# Side-chain swaps in a nanobody against a DUF6894 family protein

Target, a DUF6894 family protein from Methylobacterium iners: MPRYFIDTSDGKFEARDEEGLDLPSIEAARREVVTVLRQMGSHSLDGDVRSQITCSVRDEAGTVLFEAVLVLSQFWMVRPPSIPRRV

Starting nanobody, numbered sequentially: QVQLVESGGGLVQAGDSLRLACAASGITLSDYSVGWFRQAPGKEREYIARILGAGDLKYYADSVKGRYTISRDNAKNTAYLQMNSLKPEDTANYYCAAGNNFFQLRREEDYDYWGQGTQVTVSS

Structure prediction before any mutation:
Amino acid sequence: MPRYFIDTSDGKFEARDEEGLDLPSIEAARREVVTVLRQMGSHSLDGDVRSQITCSVRDEAGTVLFEAVLVLSQFWMVRPPSIPRRV
Amino acid sequence: QVQLVESGGGLVQAGDSLRLACAASGITLSDYSVGWFRQAPGKEREYIARILGAGDLKYYADSVKGRYTISRDNAKNTAYLQMNSLKPEDTANYYCAAGNNFFQLRREEDYDYWGQGTQVTVSS
């Protein structure tokens, strides 16, 4: 069974997978990356005008075989709302 | 209130099998990664396995690889550790932990919630 390494980044934190895991194929690894991206998205995507999360799949030789990117971009089509100040 | 409760520990003979359970309340366990750790007498707590999020990504420390299987039953909000071919060296207090920090997840500080442990004793 091939061994894959899943690296992750949200622009503030980076985690290199030094442990690895055995998966039946690169397609199986791709599907698991989607699960990882969903879990990371709620933490990293709720504050900024543009937020980005990246997951990369490496093989044992260190070659990146697959990469997925989740991006939230926010645009106001009207003047942005103001939050009232209470002082 | 979040609570993790381990069960299934006990005294067994070398070569036996045992299944530990980690029942969660106060959280939906499928939203978390689950890890198992153990602490032998006089030693530091040791990472042994983890299962990430809602997916099927399972990692094992070299000391247990091929002998232990981590799993999860989301309908029961419970994680499991199946331990086969037990050795006296596997004698320890076993802890489950849950965290939503995906980075690293091999260290104790990567987990937010901890059980109180269940003792496994393997006699020769």

All structures and binding outcomes here come from computation, and none was measured.

## Step 1: Asp31→Ile/Lys58→Val

In the binder's CDR1, the backbone of Asp31 hydrogen-bonded to target Gln39, while Lys58 in CDR2 grazed target Leu21. Predicted binding was weaker, so the starting design remained the incumbent. The variant had no reliable pose, leaving the cause unclear.

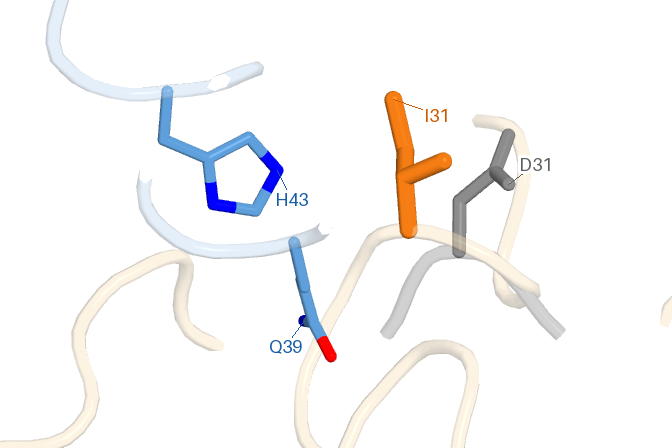
Asp31→Ile near target Gln39 and His43, with the old side chain gray, the new one orange and target residues blue. Throughout, dashed lines are the polar contacts of just the one model drawn; the discussion ignores those that don't recur across predictions.

## Step 2: Gly53→Glu/Leu57→Pro/Arg106→Thr

In CDR2, Gly53 brushed target Gln39, and Leu57 lay against target Ile6, Leu21, Glu32 and Val36. Arg106 in CDR3 formed a salt bridge with target Glu19. The trio was expected to reduce affinity and was dropped. No dependable complex emerged, but losing both a hydrophobic anchor and a charge pair could explain the decline.

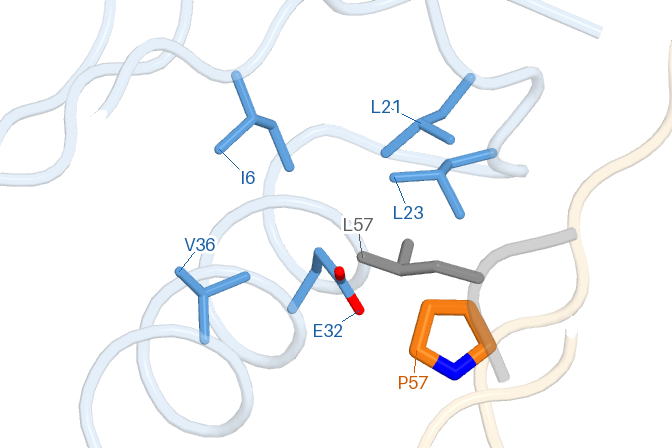
Leu57→Pro with target Ile6, Leu21, Leu23, Glu32 and Val36.

## Step 3: Gly53→Glu/Leu57→Asn

The same two CDR2 positions changed, one near target Gln39 and the other on the hydrophobic patch, while Arg106 stayed. This variant was predicted to bind more weakly and was discarded. Its placement was uncertain. Asparagine probably suits that patch poorly, although Glu53, shared with step 2, could also be responsible.

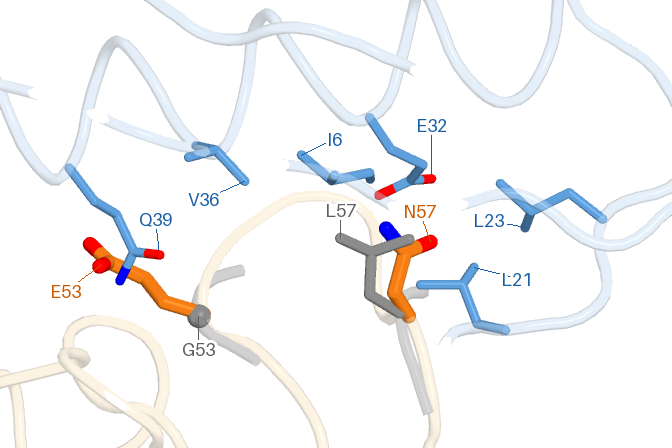
Leu57→Asn/Gly53→Glu laid onto the incumbent's pose, near target Ile6, Leu21, Val36 and Gln39.

## Step 4: Asp31→Ile/Asp56→Ser/Phe102→Tyr

Asp31 and CDR2's Asp56 made backbone hydrogen bonds to target Gln39 and Glu32, respectively. Phe102 in CDR3 only skimmed target Thr8 and Gln39. The swaps were expected to hurt, and the incumbent stood. No pose was trustworthy, and the old contacts offer little explanation, since backbone bonds can survive a side-chain change.

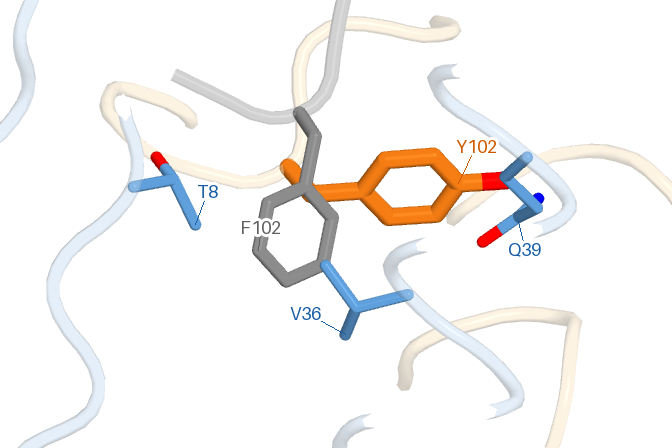
Phe102→Tyr laid onto the incumbent's pose, beside target Thr8, Val36 and Gln39.

## Step 5: Tyr32→Phe/Phe103→Leu

Tyr32 in CDR1 made glancing contact with target Gln39, whereas Phe103 in CDR3 nestled among target Thr8, Asp10, Phe13, Ala15 and Met40. The pair was predicted to be damaging and was set aside. The complex could not be placed reliably, but leucine may be a poor substitute for a flat ring here.

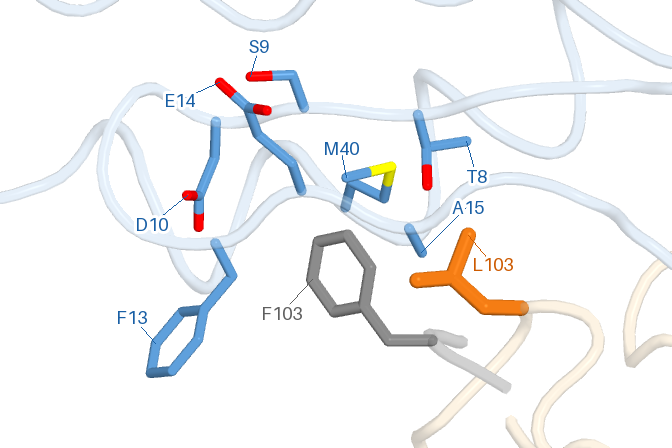
Phe103→Leu laid onto the incumbent's pose, among target Thr8, Asp10, Phe13, Ala15 and Met40.

## Step 6: Asp56→Leu/Phe103→His/Gln104→Glu

Asp56 bonded through its backbone to target Glu32, Phe103 filled the site beside target Phe13, and Gln104 lightly contacted target Ala15 and Arg16. This variant was predicted to bind far more tightly and became the incumbent.

The pose shifted. Leu56 kept the backbone bond and also rested against target Glu32, His103 leaned on target Phe13, and Glu104 had no persistent partner. Binder Asp31 gained a salt bridge to target Arg38, Leu52 met target Val36, and the Gly53 backbone bonded to target Gln39. Framework Tyr47 and CDR2's Arg50 lost their bonds to target Glu19.

Replacing an acid beside target Glu32 with a hydrophobic side chain may have eased repulsion and improved packing, though no swap was tested alone.

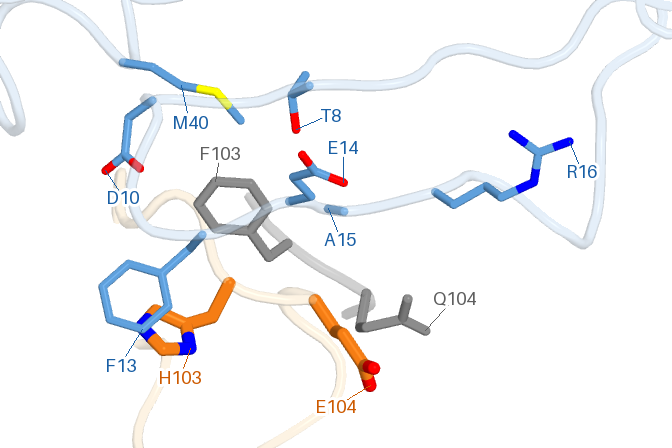
Phe103→His/Gln104→Glu near target Asp10, Phe13, Ala15 and Arg16.

## Step 7: Tyr59→Phe/Phe102→His

Tyr59 in CDR2 hydrogen-bonded to target Asp17 and lay along it, Glu19 and Leu21. Phe102 now contacted target Asp10, Met40, Ser44 and Ile53. Predicted binding was much weaker, and neither swap was kept. With no credible pose, the lost hydroxyl at 59 and the more polar ring at 102 both remained suspects.

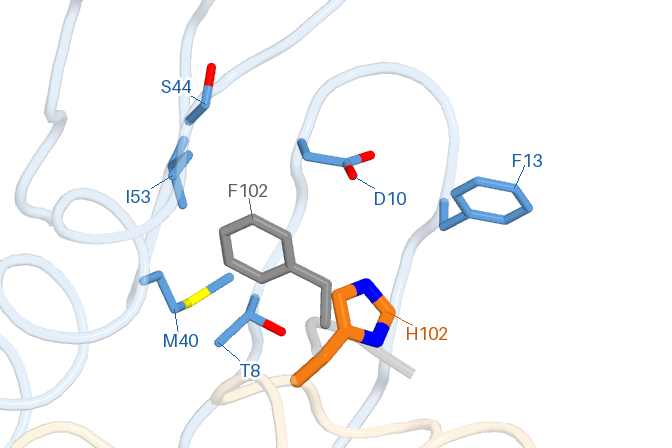
Phe102→His with target Asp10, Met40, Ser44 and Ile53.

## Step 8: Ser30→Asn/Asn100→Val

The backbone of Ser30 in CDR1 bonded to target Arg38 and Gln39. Asn100 in CDR3 hydrogen-bonded to target Ser42 and touched target His43. The swaps were expected to enhance affinity, and both joined the incumbent.

Asn30 retained the bond to target Gln39, and Val100 kept only the His43 contact. Target His43 gained packing from binder Tyr32 and a backbone bond from Asp31, but lost binder Asn101. Leu56 reached target Pro24, while Phe102 left target Asp10. A better fit around target His43 may have outweighed the lost bonds, though neither swap can be credited separately.

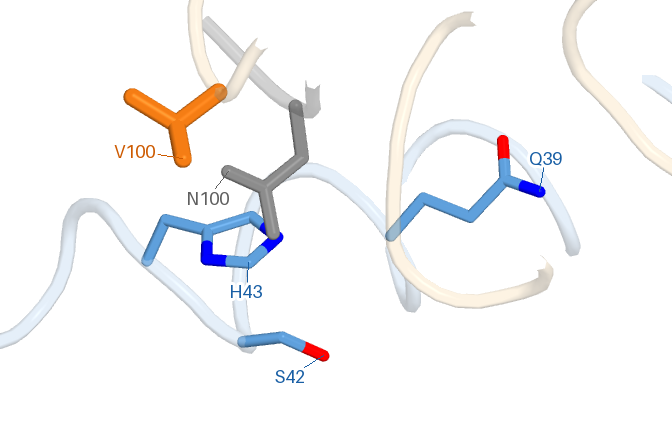
Asn100→Val beside target Gln39, Ser42 and His43.

## Step 9: Gly53→Tyr/Gly55→Ala/Tyr59→Phe

The two CDR2 glycines made backbone bonds, Gly53 to target Gln39 and Gly55 to target Glu32, while Tyr59 bonded to target Asp17. The set was predicted to be severely damaging and was not retained.

Tyr53 spread over target Val36, Gln39, Met40 and His43, Ala55 touched target Thr35, and Phe59 lay on target Glu19, Gly20 and Leu21. All three original hydrogen bonds vanished, as did binder Asp31's salt bridge, and binder Ala54 traded its bond to target Glu32 for one to Gln39. The added bulk probably displaced the loop, and new packing apparently could not compensate.

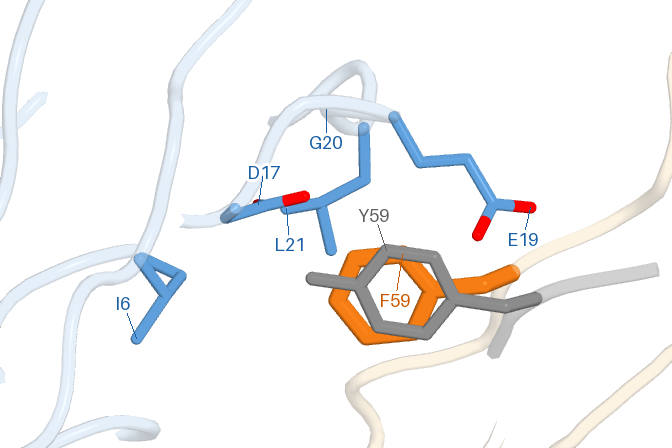
Tyr59→Phe with target Asp17, Glu19, Gly20 and Leu21.

## Step 10: Leu52→His/Leu56→Asn/His103→Glu

Leu52 sat on target Val36, and Leu56 on target Pro24 and Glu32. In this incumbent, His103 hydrogen-bonded to target Thr8 and Asp10 and also touched Ser9 and Phe13. The variant was predicted to bind far more weakly and was abandoned. Its pose was unresolved, but two hydrophobic contacts had turned polar, and glutamate may have been repelled by target Asp10.

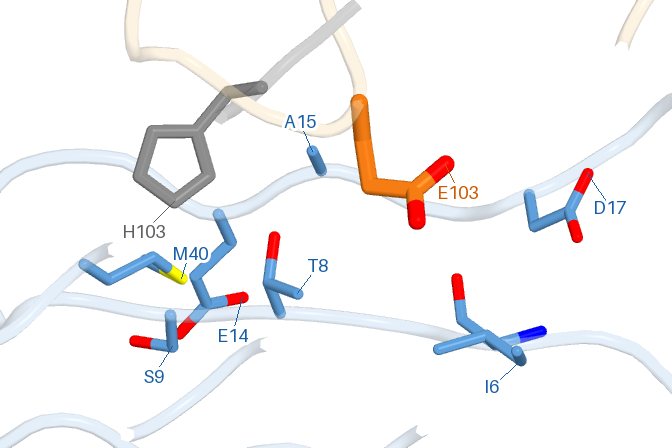
His103→Glu near target Thr8, Ser9, Glu14 and Asp17.

## Step 11: Phe102→Ser/His103→Gly

Phe102 rested on target Gln39 and Met40, next to His103 with its bonds to target Thr8 and Asp10. The swaps were expected to hurt greatly, so the incumbent stayed. No convincing pose formed, plausibly because removing both rings left CDR3 little to bury.

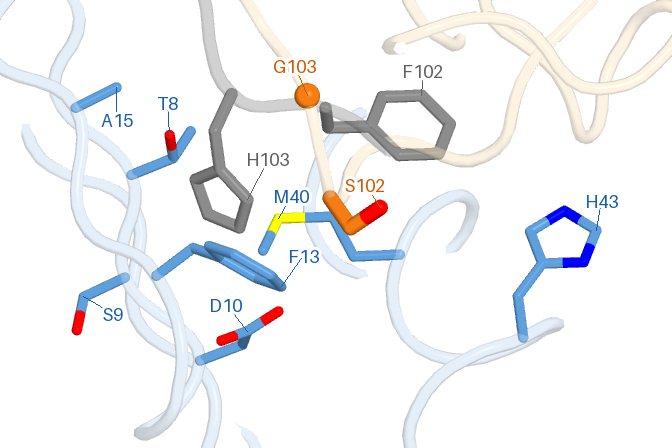
His103→Gly/Phe102→Ser laid onto the incumbent's pose, near target Thr8, Asp10, Phe13 and Met40.

## Step 12: Gly53→Ser/Gly55→Asp/Leu56→Tyr

These CDR2 residues supplied backbone bonds to target Gln39 and Glu32, and Leu56 also covered target Pro24. Predicted binding was far weaker, and the swaps were dropped. The placement was unreliable, but larger side chains may have crowded the target helix, with Asp55 adding negative charge near target Glu32.

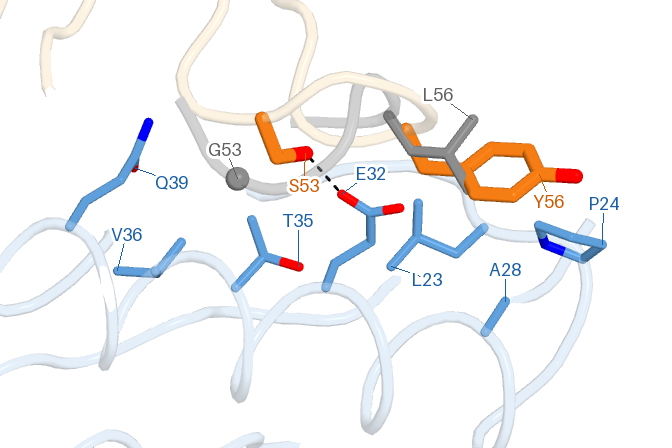
Leu56→Tyr/Gly53→Ser near target Pro24, Glu32, Val36 and Gln39.

## Step 13: Tyr59→Leu/Phe102→Gln

Tyr59 lay along target Asp17, Glu19 and Leu21, and Phe102 against target Gln39 and Met40. The pair was expected to reduce affinity sharply and was discarded. No firm pose was obtained. Leucine cannot hydrogen-bond through its side chain, and glutamine probably covers a methionine less well than phenylalanine does.

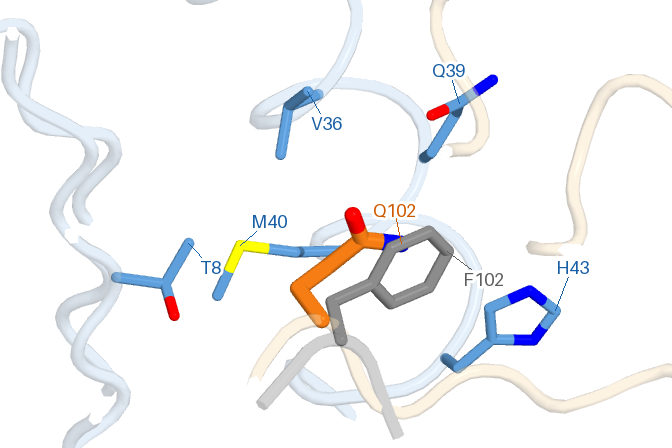
Phe102→Gln laid onto the incumbent's pose, beside target Val36, Gln39 and Met40.

## Step 14: Asp31→Pro/Tyr59→Glu

Asp31 paired with target Arg38 and bonded through its backbone to target His43, while Tyr59 bonded to target Asp17. These swaps were predicted to be highly damaging, leaving the incumbent unchanged. Although the pose was uncertain, charge offers a likely reason: proline cannot form the salt bridge, and Glu59 would face the acidic target Asp17 and Glu19.

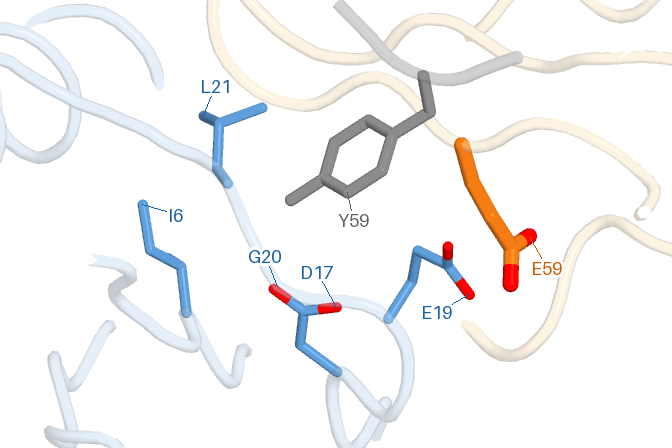
Tyr59→Glu with target Asp17, Glu19 and Leu21.

## Step 15: Phe102→Pro/His103→Leu

Phe102 contacted target Gln39 and Met40, and His103 bonded to target Thr8 and Asp10. The variant was predicted to bind more weakly and was not kept.

Pro102 touched only target Met40. Leu103 retained histidine's neighbors and added target Ala15 and Met40, but made neither hydrogen bond. Binder Leu56 also slipped off target Pro24. Broader hydrophobic contact apparently did not offset these losses.

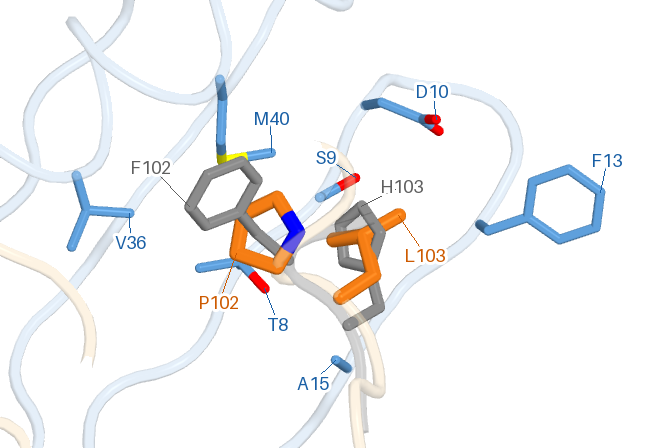
His103→Leu/Phe102→Pro among target Thr8, Asp10, Phe13 and Met40.

## Step 16: Tyr32→Ser/Gly55→Pro/Leu56→Ser

Tyr32 leaned on target His43, the Gly55 and Leu56 backbones bonded to target Glu32, and Leu56 reached target Pro24. The swaps were expected to hurt badly and were set aside. No dependable pose emerged. The serines probably gave up packing, and proline, lacking a backbone NH, may have disrupted the loop's bonding.

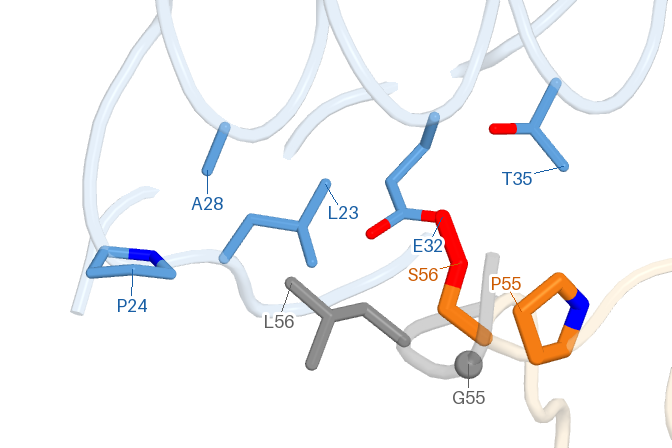
Leu56→Ser/Gly55→Pro near target Pro24, Ala28, Glu32 and Thr35.

## The overall best design

The step 8 design, carrying Ser30→Asn/Asp56→Leu/Asn100→Val/Phe103→His/Gln104→Glu, had a confidently modelled interface and was predicted to bind far more tightly than the start.

Final sequence: QVQLVESGGGLVQAGDSLRLACAASGITLNDYSVGWFRQAPGKEREYIARILGAGLLKYYADSVKGRYTISRDNAKNTAYLQMNSLKPEDTANYYCAAGVNFHELRREEDYDYWGQGTQVTVSS

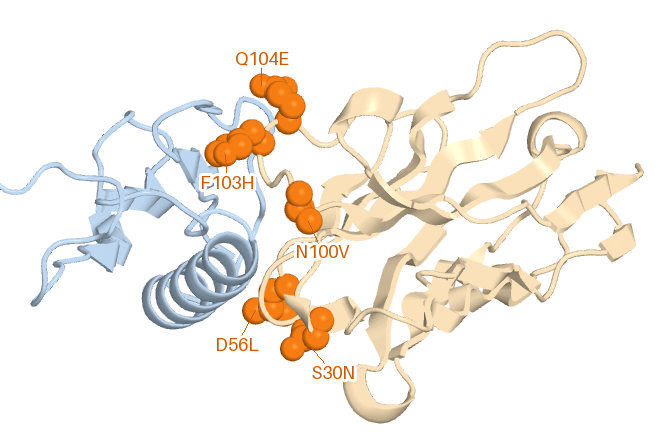
The whole final complex, with the target pale blue, the binder pale orange and side chains that differ from the start as orange spheres.

## What this target wants from a binder

Because swaps always came in groups, preferences at single positions are inferences.

Along the target helix from Glu32 to His43, the predictions favored a close-fitting CDR2. Glycines at binder 53 and 55 let the backbone bond to target Gln39 and Glu32, while leucines at 52, 56 and 57 covered target Val36, Pro24, Ile6 and Leu21. Farther along, they favored an acid at binder 31 for target Arg38, with Tyr32 and Val100 against target His43.

Elsewhere, the predictions favored rings: hydrophobic Phe102 on target Met40, His103 hydrogen-bonding to target Thr8 and Asp10 beside Phe13, and Tyr59 bonding to target Asp17.

They disfavored enlarging the CDR2 glycines, making those leucines polar, stripping away the rings or Tyr59's hydroxyl, and placing acids opposite target Asp10, Asp17 or Glu32.